The target was the haemolysin-type calcium binding-related domain-containing protein from Photorhabdus, possibly a single domain of it.

Target sequence: MAKLSVINNIINETEDSIHIVQGEENDKLHTLKRNSELKVSVRIPWIGNQDEGHKAIRITISSYDNTIWLFQDYHRPANQDQIKYYEGEEFNYQNAINVPGRSKGGGDKTLYFKEEKGKTVFRFL

Starting minibinder sequence: MEEEETQLFTEEEAQDQVDFVFAMAKKKGSYEVKKIKSSNGDFEAYVFRVNKNGKEKYQALLIIRTKDGYKARYFVFRPRAVKAFLKLLEELAQ

Folding the sequences together gives this model.
């Protein structure tokens, strides 16, 4: 049985600003300045195929050209509520991979951004 | 630095948000924008009318100058709500 997942807190421990766009909520925007924390209520959308990419949460990191496409995978694996992402110019459902950390679906999530060796990485805490 | 729901931005950071919102609107294609600025310069609103998936939607970025920096508020609303919002902005712009 699929479970709702909500990002209720975002921690930005980087020198980049981060934009988070909720595609399923008419592109509602959240902006985090560098080295900041923001309490939010961002539902992670269910996506089950390539044609639903417009629903994804789109994350932009100011020093990067690519978009991070974040979603909860409806089909793969079935009934496990796995939260996935793809990084690229265009959404790619097939090649999306698990978000590192506590990325099984259900409940409240903290999304954490950190710099490692000059590169921004992220995970669920 | 701790900024929860009430982040304060520098002028440059506020302008970057404006630029981001315009870039996002351009990627959607057709849009119209109305800029509303208060007479004292303490707020600016950018109200976008965007046709998305066959539906008309309104989005707004409100930038507020305070003594401590800039606040930014982003709104998404249905057409019914926009009339009241625009009326409020026009009253504040006096």
């Amino acid at each position: 049985m699929a479970k709702l997942s909500v990002i209720n807190n975002i921690i930005n421990e980087t020198e980049d600003s981060i934009h988070i766009v909720q595609g399923e909520e008419n592109d509602k925007l959240h902006t985090l300045k560098r080295n900041s924390e923001l309490k939010v209520s961002v539902r992670i959308p269910w996506i089950g195929n390539q044609d639903e990419g417009h629903k994804a949460i789109r994350i932009t990191i100011s020093s990067y050209d690519n978009t991070i496409w974040l979603f909860q995978d409806y089909h793969r694996p079935a009934n496990q509520d796995q939260i996935k992402y793809y990084e690229g110019e265009e959404f790619n459902y097939q090649n999306a991979i698990n978000v590192p950390g506590r990325s099984k679906g259900g409940g409240d999530k903290t999304l954490y951004f950190k710099e490692e060796k000059g590169k921004t990485v992220f995970r669920f805490l | 630095m701790e900024e929860e729901e009430t982040q304060l931005f520098t002028e440059e950071e506020a302008q970057d948000q404006v630029d981001f919102v315009f870039a996002m609107a351009k990627k959607k294609g057709s849009y119209e924008v109305k800029k509303i600025k208060s007479s004292n310069g303490d707020f600016e609103a950018y109200v976008f009318r965007v046709n998305k998936n066959g539906k008309e939607k309104y989005q707004a970025l409100l930038i507020i100058r305070t003594k401590d920096g800039y606040k930014a508020r982003y709104f998404v609303f249905r057409p019914r709500a926009v009339k009241a919002f625009l009326k409020l902005l026009e009253e504040l712009a006096q």

All structures and binding outcomes here were predicted computationally, and none was measured in an experiment.

Asparagine in place of the binder's Gln17, leucine in place of Phe20 and asparagine in place of Gln59 were together predicted to disfavor binding strongly. On the first helix, Gln17 had rested against target Thr31, and Phe20 had covered target His19, Val21, Leu29 and Thr60. Gln59, on the third strand, had hydrogen-bonded to the backbone of target Asn26. The variant could not be docked reliably. All the replacements were smaller and may have fallen short of their partners, but the starting design remained the running best.

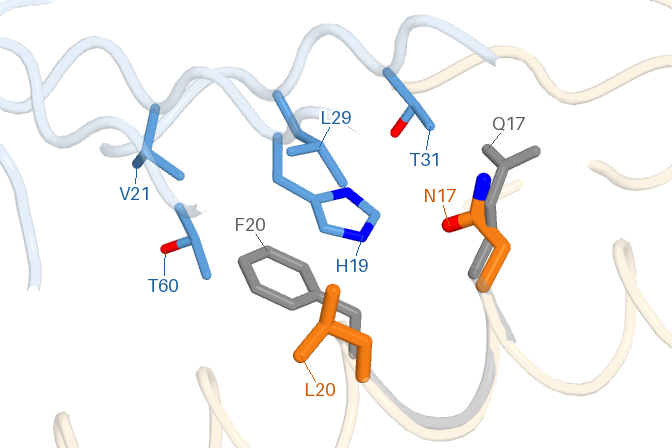
Leucine in place of Phe20 and asparagine in place of Gln17, laid onto the earlier pose by target His19, Val21, Leu29, Thr31 and Thr60, with old side chains gray, new ones orange and target residues blue. Dashes in these pictures mark polar contacts in a single prediction; the text goes by what most predictions agree on, which may be fewer bonds.

The binder with arginine in place of its first-helix Lys28 was predicted to match the running best. Arginine preserved the salt bridge to target Asp27, so either positive side chain seemed to serve. Lysine stayed.

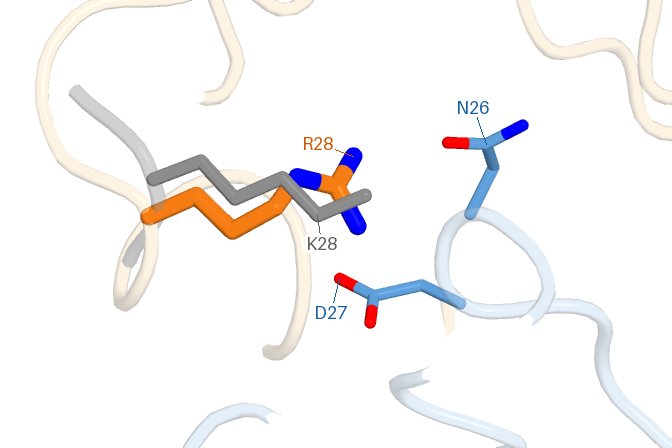
Arginine in place of binder Lys28, beside target Asn26 and Asp27.

With arginine in place of the binder's Glu4, valine in place of Gln7 and lysine in place of Glu13, we expected binding far weaker than the running best's. No dependable complex emerged, and the changes were dropped. Glu4 had made no lasting contact, but Gln7, in the N-terminal loop, had hydrogen-bonded to the target backbone at Thr31 and Lys33, which a valine side chain cannot do. Helical Glu13 had paired with target Lys33, so reversing its charge may have added repulsion.

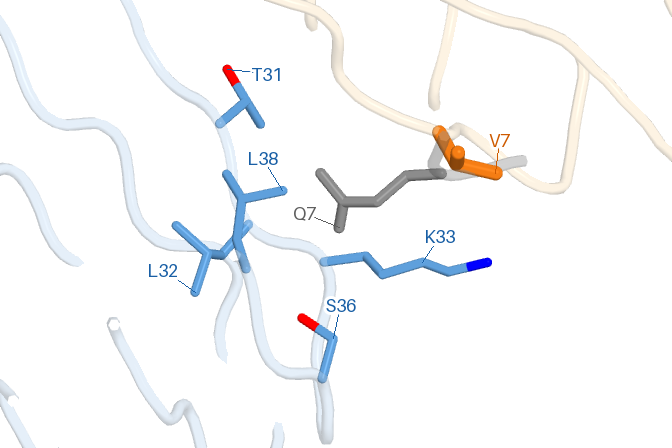
Valine in place of Gln7, laid onto the earlier pose near target Thr31, Lys33 and Leu38.

Phenylalanine in place of Tyr74, on the binder's fourth strand, was predicted to favor binding, and this variant became the running best. Both rings lay against target Lys28 and Leu29, so the contacts did not explain the gain. Perhaps the hydroxyl, with no hydrogen-bonding partner on the target, had been costly to bury.

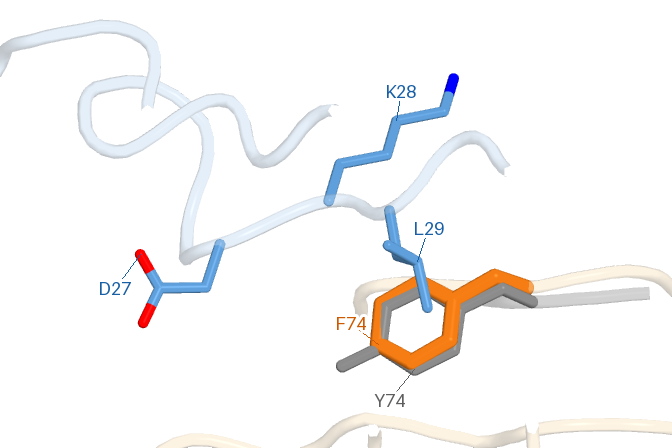
Phenylalanine in place of Tyr74, beside target Asp27, Lys28 and Leu29.

The binder with methionine in place of Phe74 was predicted to underperform the running best. Methionine still reached target Lys28 and Leu29, and the binder even gained a salt bridge from Glu4 to target Lys28 and a backbone hydrogen bond from Glu5 to target Lys39. I inferred that a flat, rigid ring suited this site better than a flexible chain. Phenylalanine was kept.

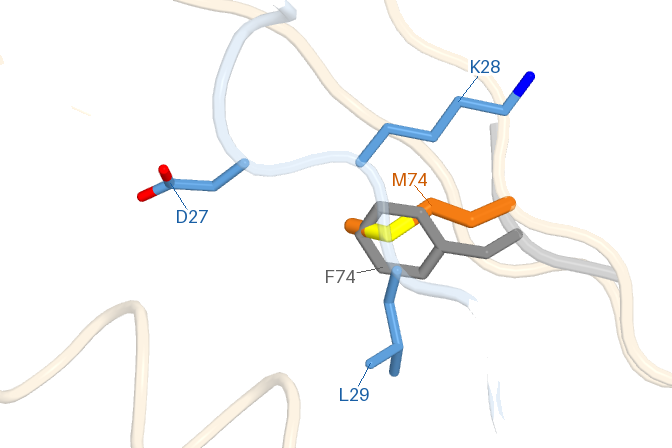
Methionine in place of Phe74, beside target Asp27, Lys28 and Leu29.

For the variant with asparagine in place of the binder's Lys28 and tyrosine in place of Lys57, we expected binding much stronger than the running best's. Asn28 traded the salt bridge with target Asp27 for a hydrogen bond. On the third strand, Tyr57 settled against target Asn26, which the lysine had by then only grazed. Binder Lys52 took over the pairing with Asp27, despite approaching the like-charged target Arg58, and binder Lys55 hydrogen-bonded to Asn26. This fuller grip on the target's Asn26 region plausibly explained the gain, though neither change could be credited alone. Both went forward.

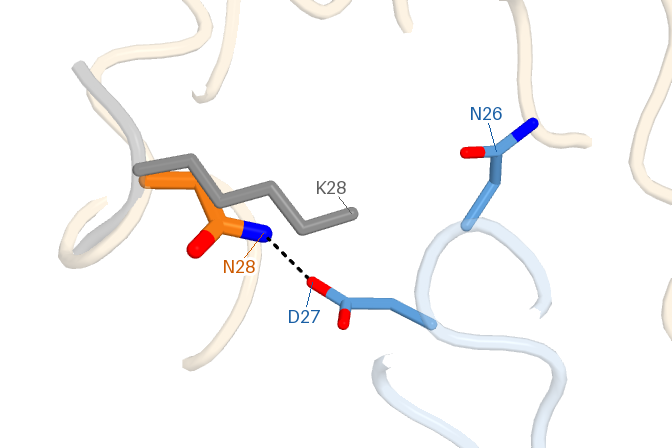
Asparagine in place of binder Lys28, beside target Asn26 and Asp27.

Glutamate in place of the binder's Gln17 had a neutral influence on predicted binding. It hydrogen-bonded to target His19 and Thr31, where glutamine had simply leaned on Thr31, while binder Glu13 lost its packing against target Lys33. The cost of partly burying a charge may have offset the new bonds, and glutamine stayed.

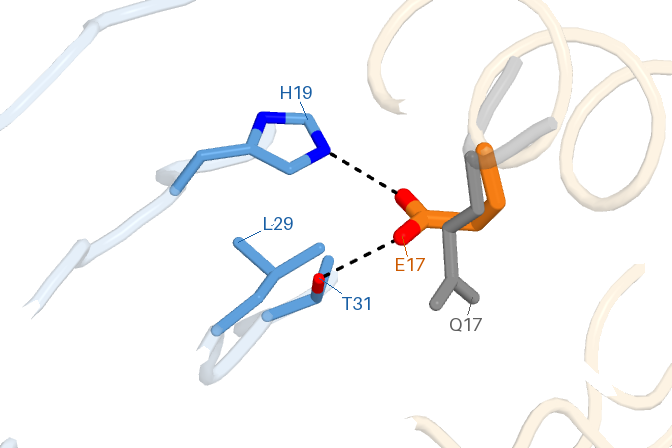
Glutamate in place of Gln17, near target His19, Leu29 and Thr31.

The binder with isoleucine in place of its Val21, asparagine in place of Lys27 and methionine in place of Gln59 was predicted to fall far below the running best. The first two positions, both helical, had offered the target little or nothing. Methionine could not reproduce Gln59's hydrogen bond to the backbone of target Asn26, and binder Val76 came away from target Asn26 and Lys28. That made position 59 my main suspect, though it was not tested alone. The set was discarded.

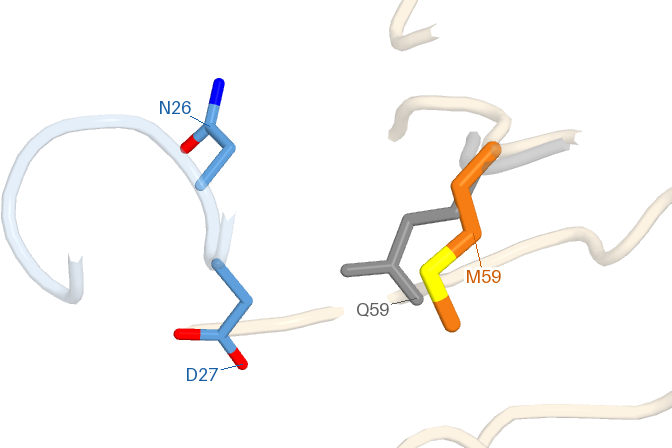
Methionine in place of Gln59, near target Asn26 and Asp27.

For arginine in place of the binder's Glu4, methionine in place of Glu13 and leucine in place of Phe20, the expected binding was far weaker than the running best's. The model found no convincing placement, and nothing was retained. Methionine removed the charge that had paired with target Lys33, and leucine probably covered less of the patch around target Val21 and Leu29. Arg4 and Leu20 had each appeared in an earlier poor variant, but always in company.

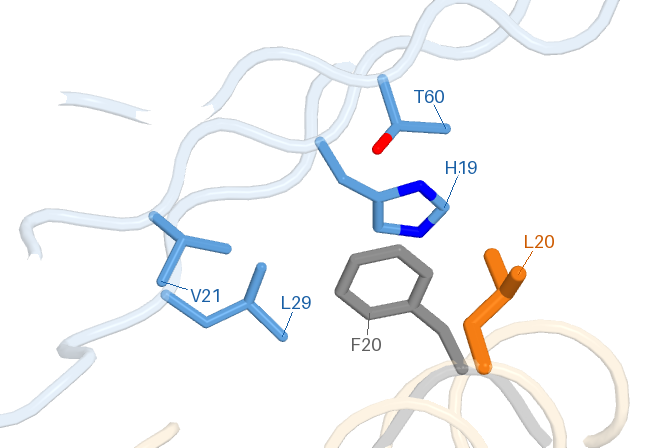
Leucine in place of Phe20, laid onto the earlier pose by target His19, Val21, Leu29 and Thr60.

Lysine in place of the binder's Glu2, with proline in place of Glu4, was predicted to have a neutral influence on binding. Neither loop position held on to the target before or after, which probably explained the tolerance. Both glutamates stayed.

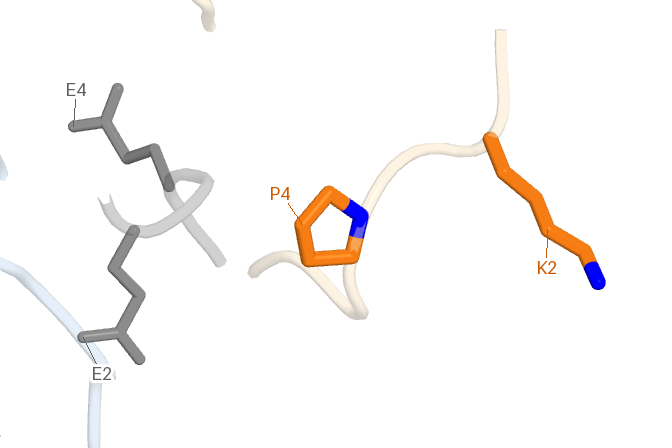
Lysine in place of Glu2 and proline in place of Glu4, with the old binder laid onto the new pose.

The binder with glutamate in place of Gln7 and tryptophan in place of Val76 was predicted to underperform the running best by a wide margin. Glutamate touched target Lys33 but, lacking an amide donor, gave up the hydrogen bonds to the backbone of target Thr31 and Lys33. On the fourth strand, tryptophan kept target Asn26 but lost target Lys28, as did nearby binder Phe74, suggesting that the bulky ring disturbed the packing. Either change could have been responsible, and neither was kept.

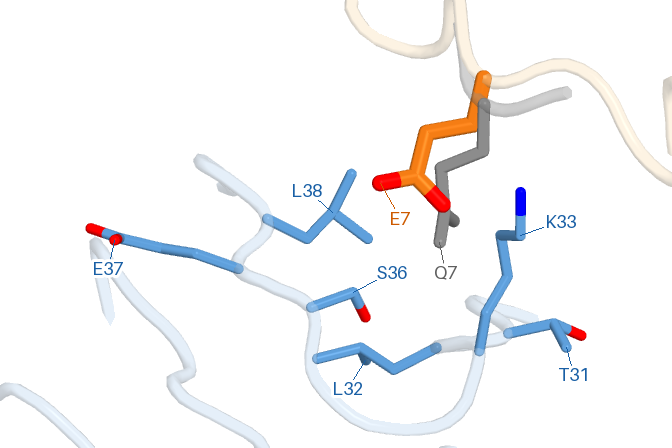
Glutamate in place of Gln7, near target Thr31, Lys33 and Leu38.

With isoleucine in place of the binder's Leu8, we expected binding on par with the running best's. This loop residue hydrogen-bonded to target Lys33 through its own backbone, and the bond survived the swap. Leucine remained.

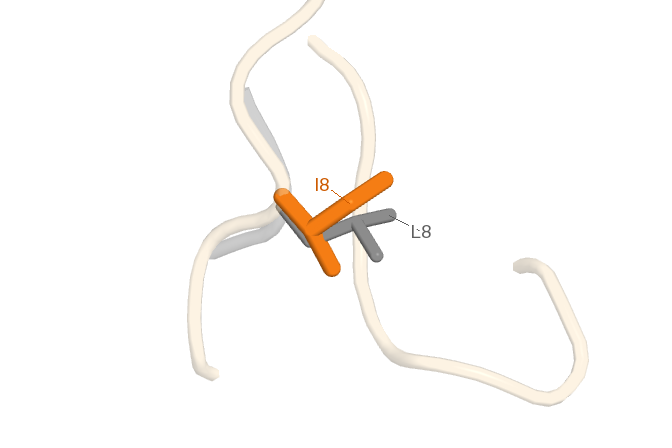
Isoleucine in place of binder Leu8.

Aspartate in place of the binder's Glu4 left predicted binding about the same. Neither acid engaged the target consistently, and the loss of binder Met24's contact with target Asp27 had no evident cost. The change was not adopted.

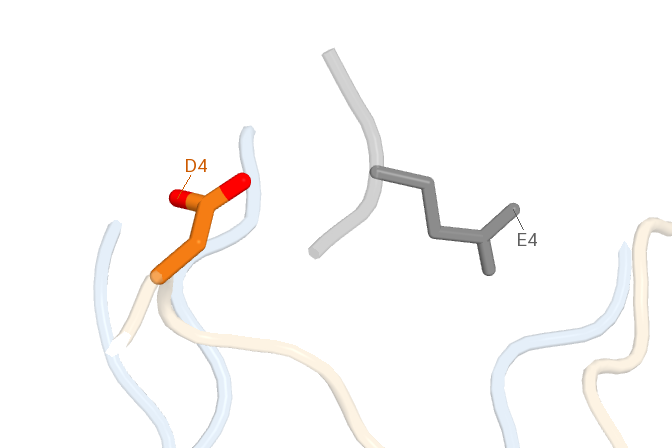
Aspartate in place of Glu4, with the old binder laid onto the new pose.

The binder with threonine in place of Glu3, glutamate in place of Asp16 and arginine in place of Asn53 was predicted to outbind the running best, and replaced it. Thr3 only skimmed target Leu38 and Lys39. On the helix, the longer Glu16 hydrogen-bonded to target Ser17, which aspartate had hardly reached, while Arg53, in a loop, added a hydrogen bond to the existing packing on target His54. Binder Met1 also settled onto target Asn9, Glu37 and Lys39. The gain, which I could not assign to one change, came despite losing Glu13's salt bridge and Gln7's hydrogen bond to target Lys33, along with Met24's contact with target Asp27.

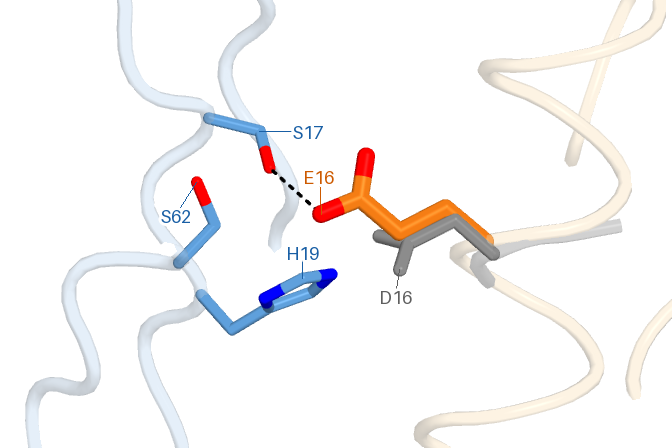
Glutamate in place of Asp16, near target Ser17, His19 and Ser62.

For threonine in place of the binder's Met1, the expected binding was level with the running best's. Threonine let go of target Asn9 and Lys39 but stayed against target Glu37 and hydrogen-bonded to it, apparently an even trade. Methionine stayed.

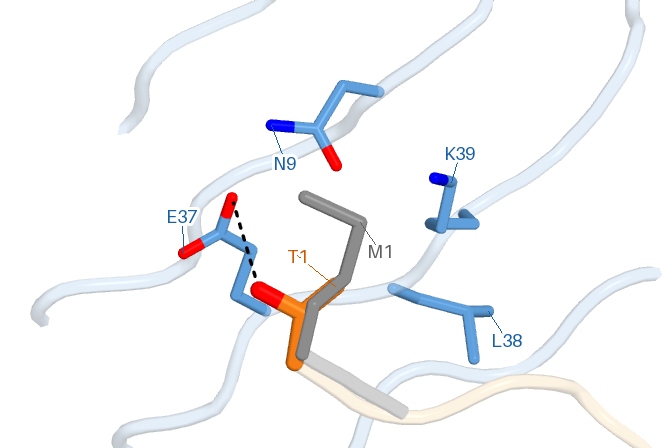
Threonine in place of Met1, near target Asn9, Glu37, Leu38 and Lys39.

Tryptophan in place of both the binder's Gln7 and Glu13, with glutamine in place of Tyr57, was predicted to disfavor binding sharply. No trustworthy complex resulted, and the variant was set aside. Large rings may have crowded the region where Gln7 had bonded to the backbone of target Thr31 and Glu13 had lain against target Lys33. The aromatic face on target Asn26 was gone as well.

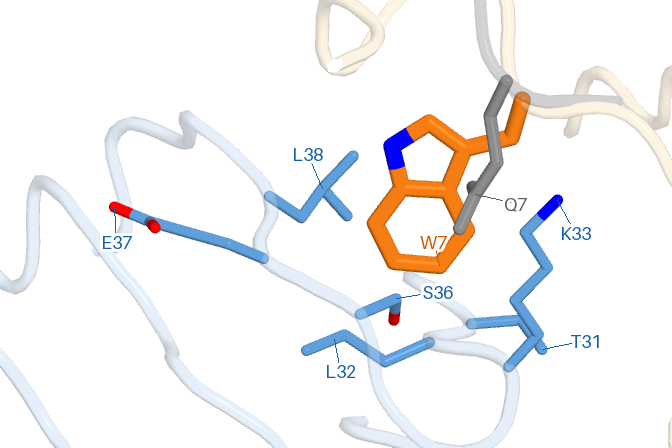
Tryptophan in place of Gln7, laid onto the earlier pose near target Thr31, Lys33 and Leu38.

The binder with isoleucine in place of Gln17 was predicted to match the running best. It kept the packing on target Thr31 without the hydrogen bond that glutamine had acquired. Elsewhere, binder Gln7, Glu16 and Met24 picked up contacts with target Lys33, His19 and Asp27, respectively. Position 17 seemed not to need a polar group, but glutamine was retained.

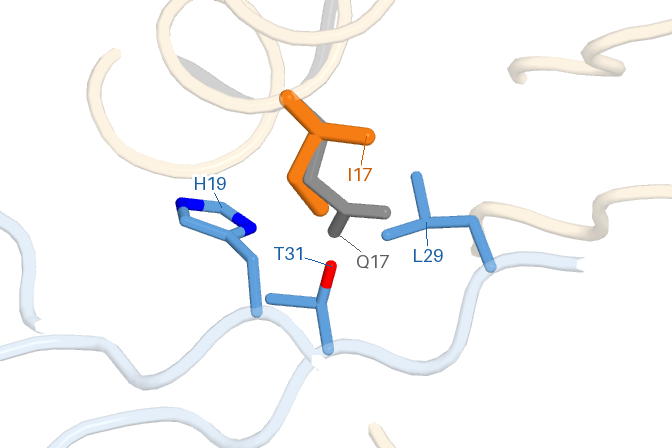
Isoleucine in place of Gln17, near target His19, Leu29 and Thr31.

With serine in place of the binder's Asn28 and methionine in place of both Gln59 and Val76, we expected binding much weaker than the running best's. Serine scarcely reached target Asp27, and Met59 again lost the backbone bond to target Asn26, although Met76 kept valine's contacts. Binder Lys55 and Tyr57 also left Asn26, and Met1 left target Asn9. New contacts from binder Glu2 to target Lys33 and from Gln7 to target Leu38 apparently could not compensate, and the changes were dropped.

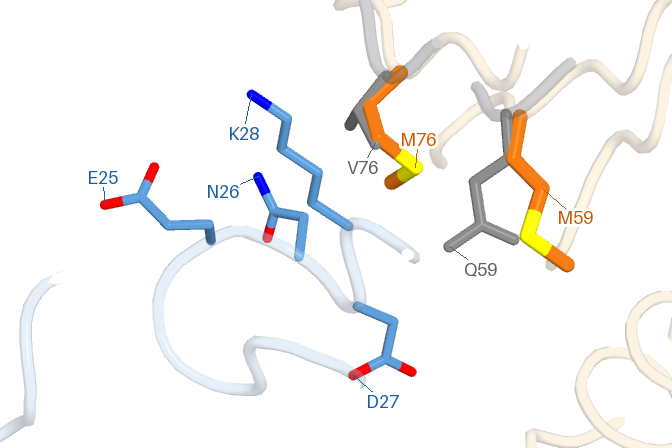
Methionine in place of both Val76 and Gln59, near target Glu25, Asn26, Asp27 and Lys28.

Aspartate in place of the binder's Glu16 was predicted to be neutral for binding, even though the shorter side chain lost the hydrogen bond to target Ser17. That reversal suggested the earlier gain owed more to Thr3, Arg53 or both. Glutamate stayed.

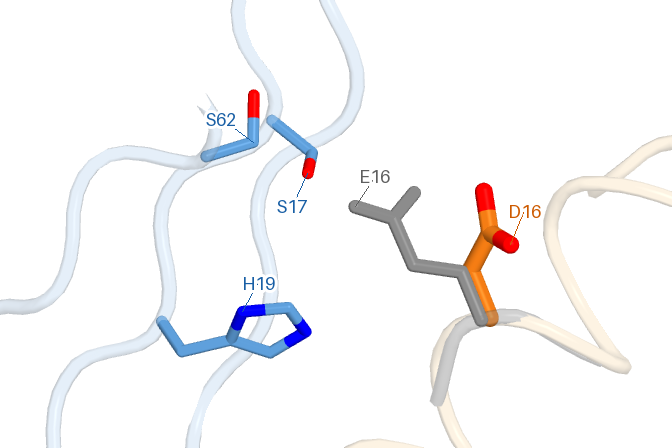
Aspartate in place of Glu16, near target Ser17, His19 and Ser62.

The best design overall carried Thr3, Glu16, Asn28, Arg53, Tyr57 and Phe74. Its interface was modelled with confidence, and its predicted binding was far better than the starting design's.

Final sequence: METEETQLFTEEEAQEQVDFVFAMAKKNGSYEVKKIKSSNGDFEAYVFRVNKRGKEYYQALLIIRTKDGYKARFFVFRPRAVKAFLKLLEELAQ

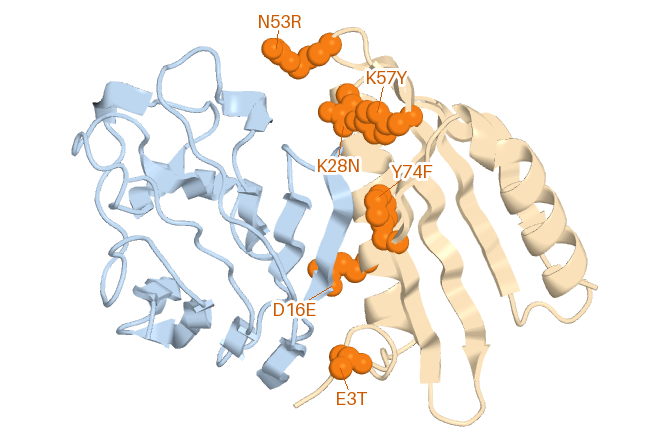
The final complex, with the target pale blue, the binder pale orange and the side chains that differ from the start as orange spheres.

The predictions favored aromatic packing beside a network of polar contacts. Phenylalanine suited binder position 74, against target Lys28 and Leu29, better than tyrosine or methionine, and was the only gain traced to a single change. Binder Phe20 covered target His19, Val21, Leu29 and Thr60 and looked worth preserving. Around target Asn26 and Asp27, the favored arrangement combined the binder's Asn28 and Gln59 amides, the Tyr57 ring, the Lys52 and Lys55 amines and a compact Val76. Binder Gln7 supplied a hydrogen bond to the backbone of target Thr31, and Arg53 another to target His54. Binder positions 1, 2, 4, 8, 16 and 17 tolerated some substitutions without gain.

The predictions argued against shrinking the binder's Phe20, replacing the glutamines at 7 and 59, putting tryptophan at 76, or placing a positive or bulky hydrophobic side chain at 13, opposite target Lys33. Those warnings all came from combined changes, so they were less certain than the preference at position 74.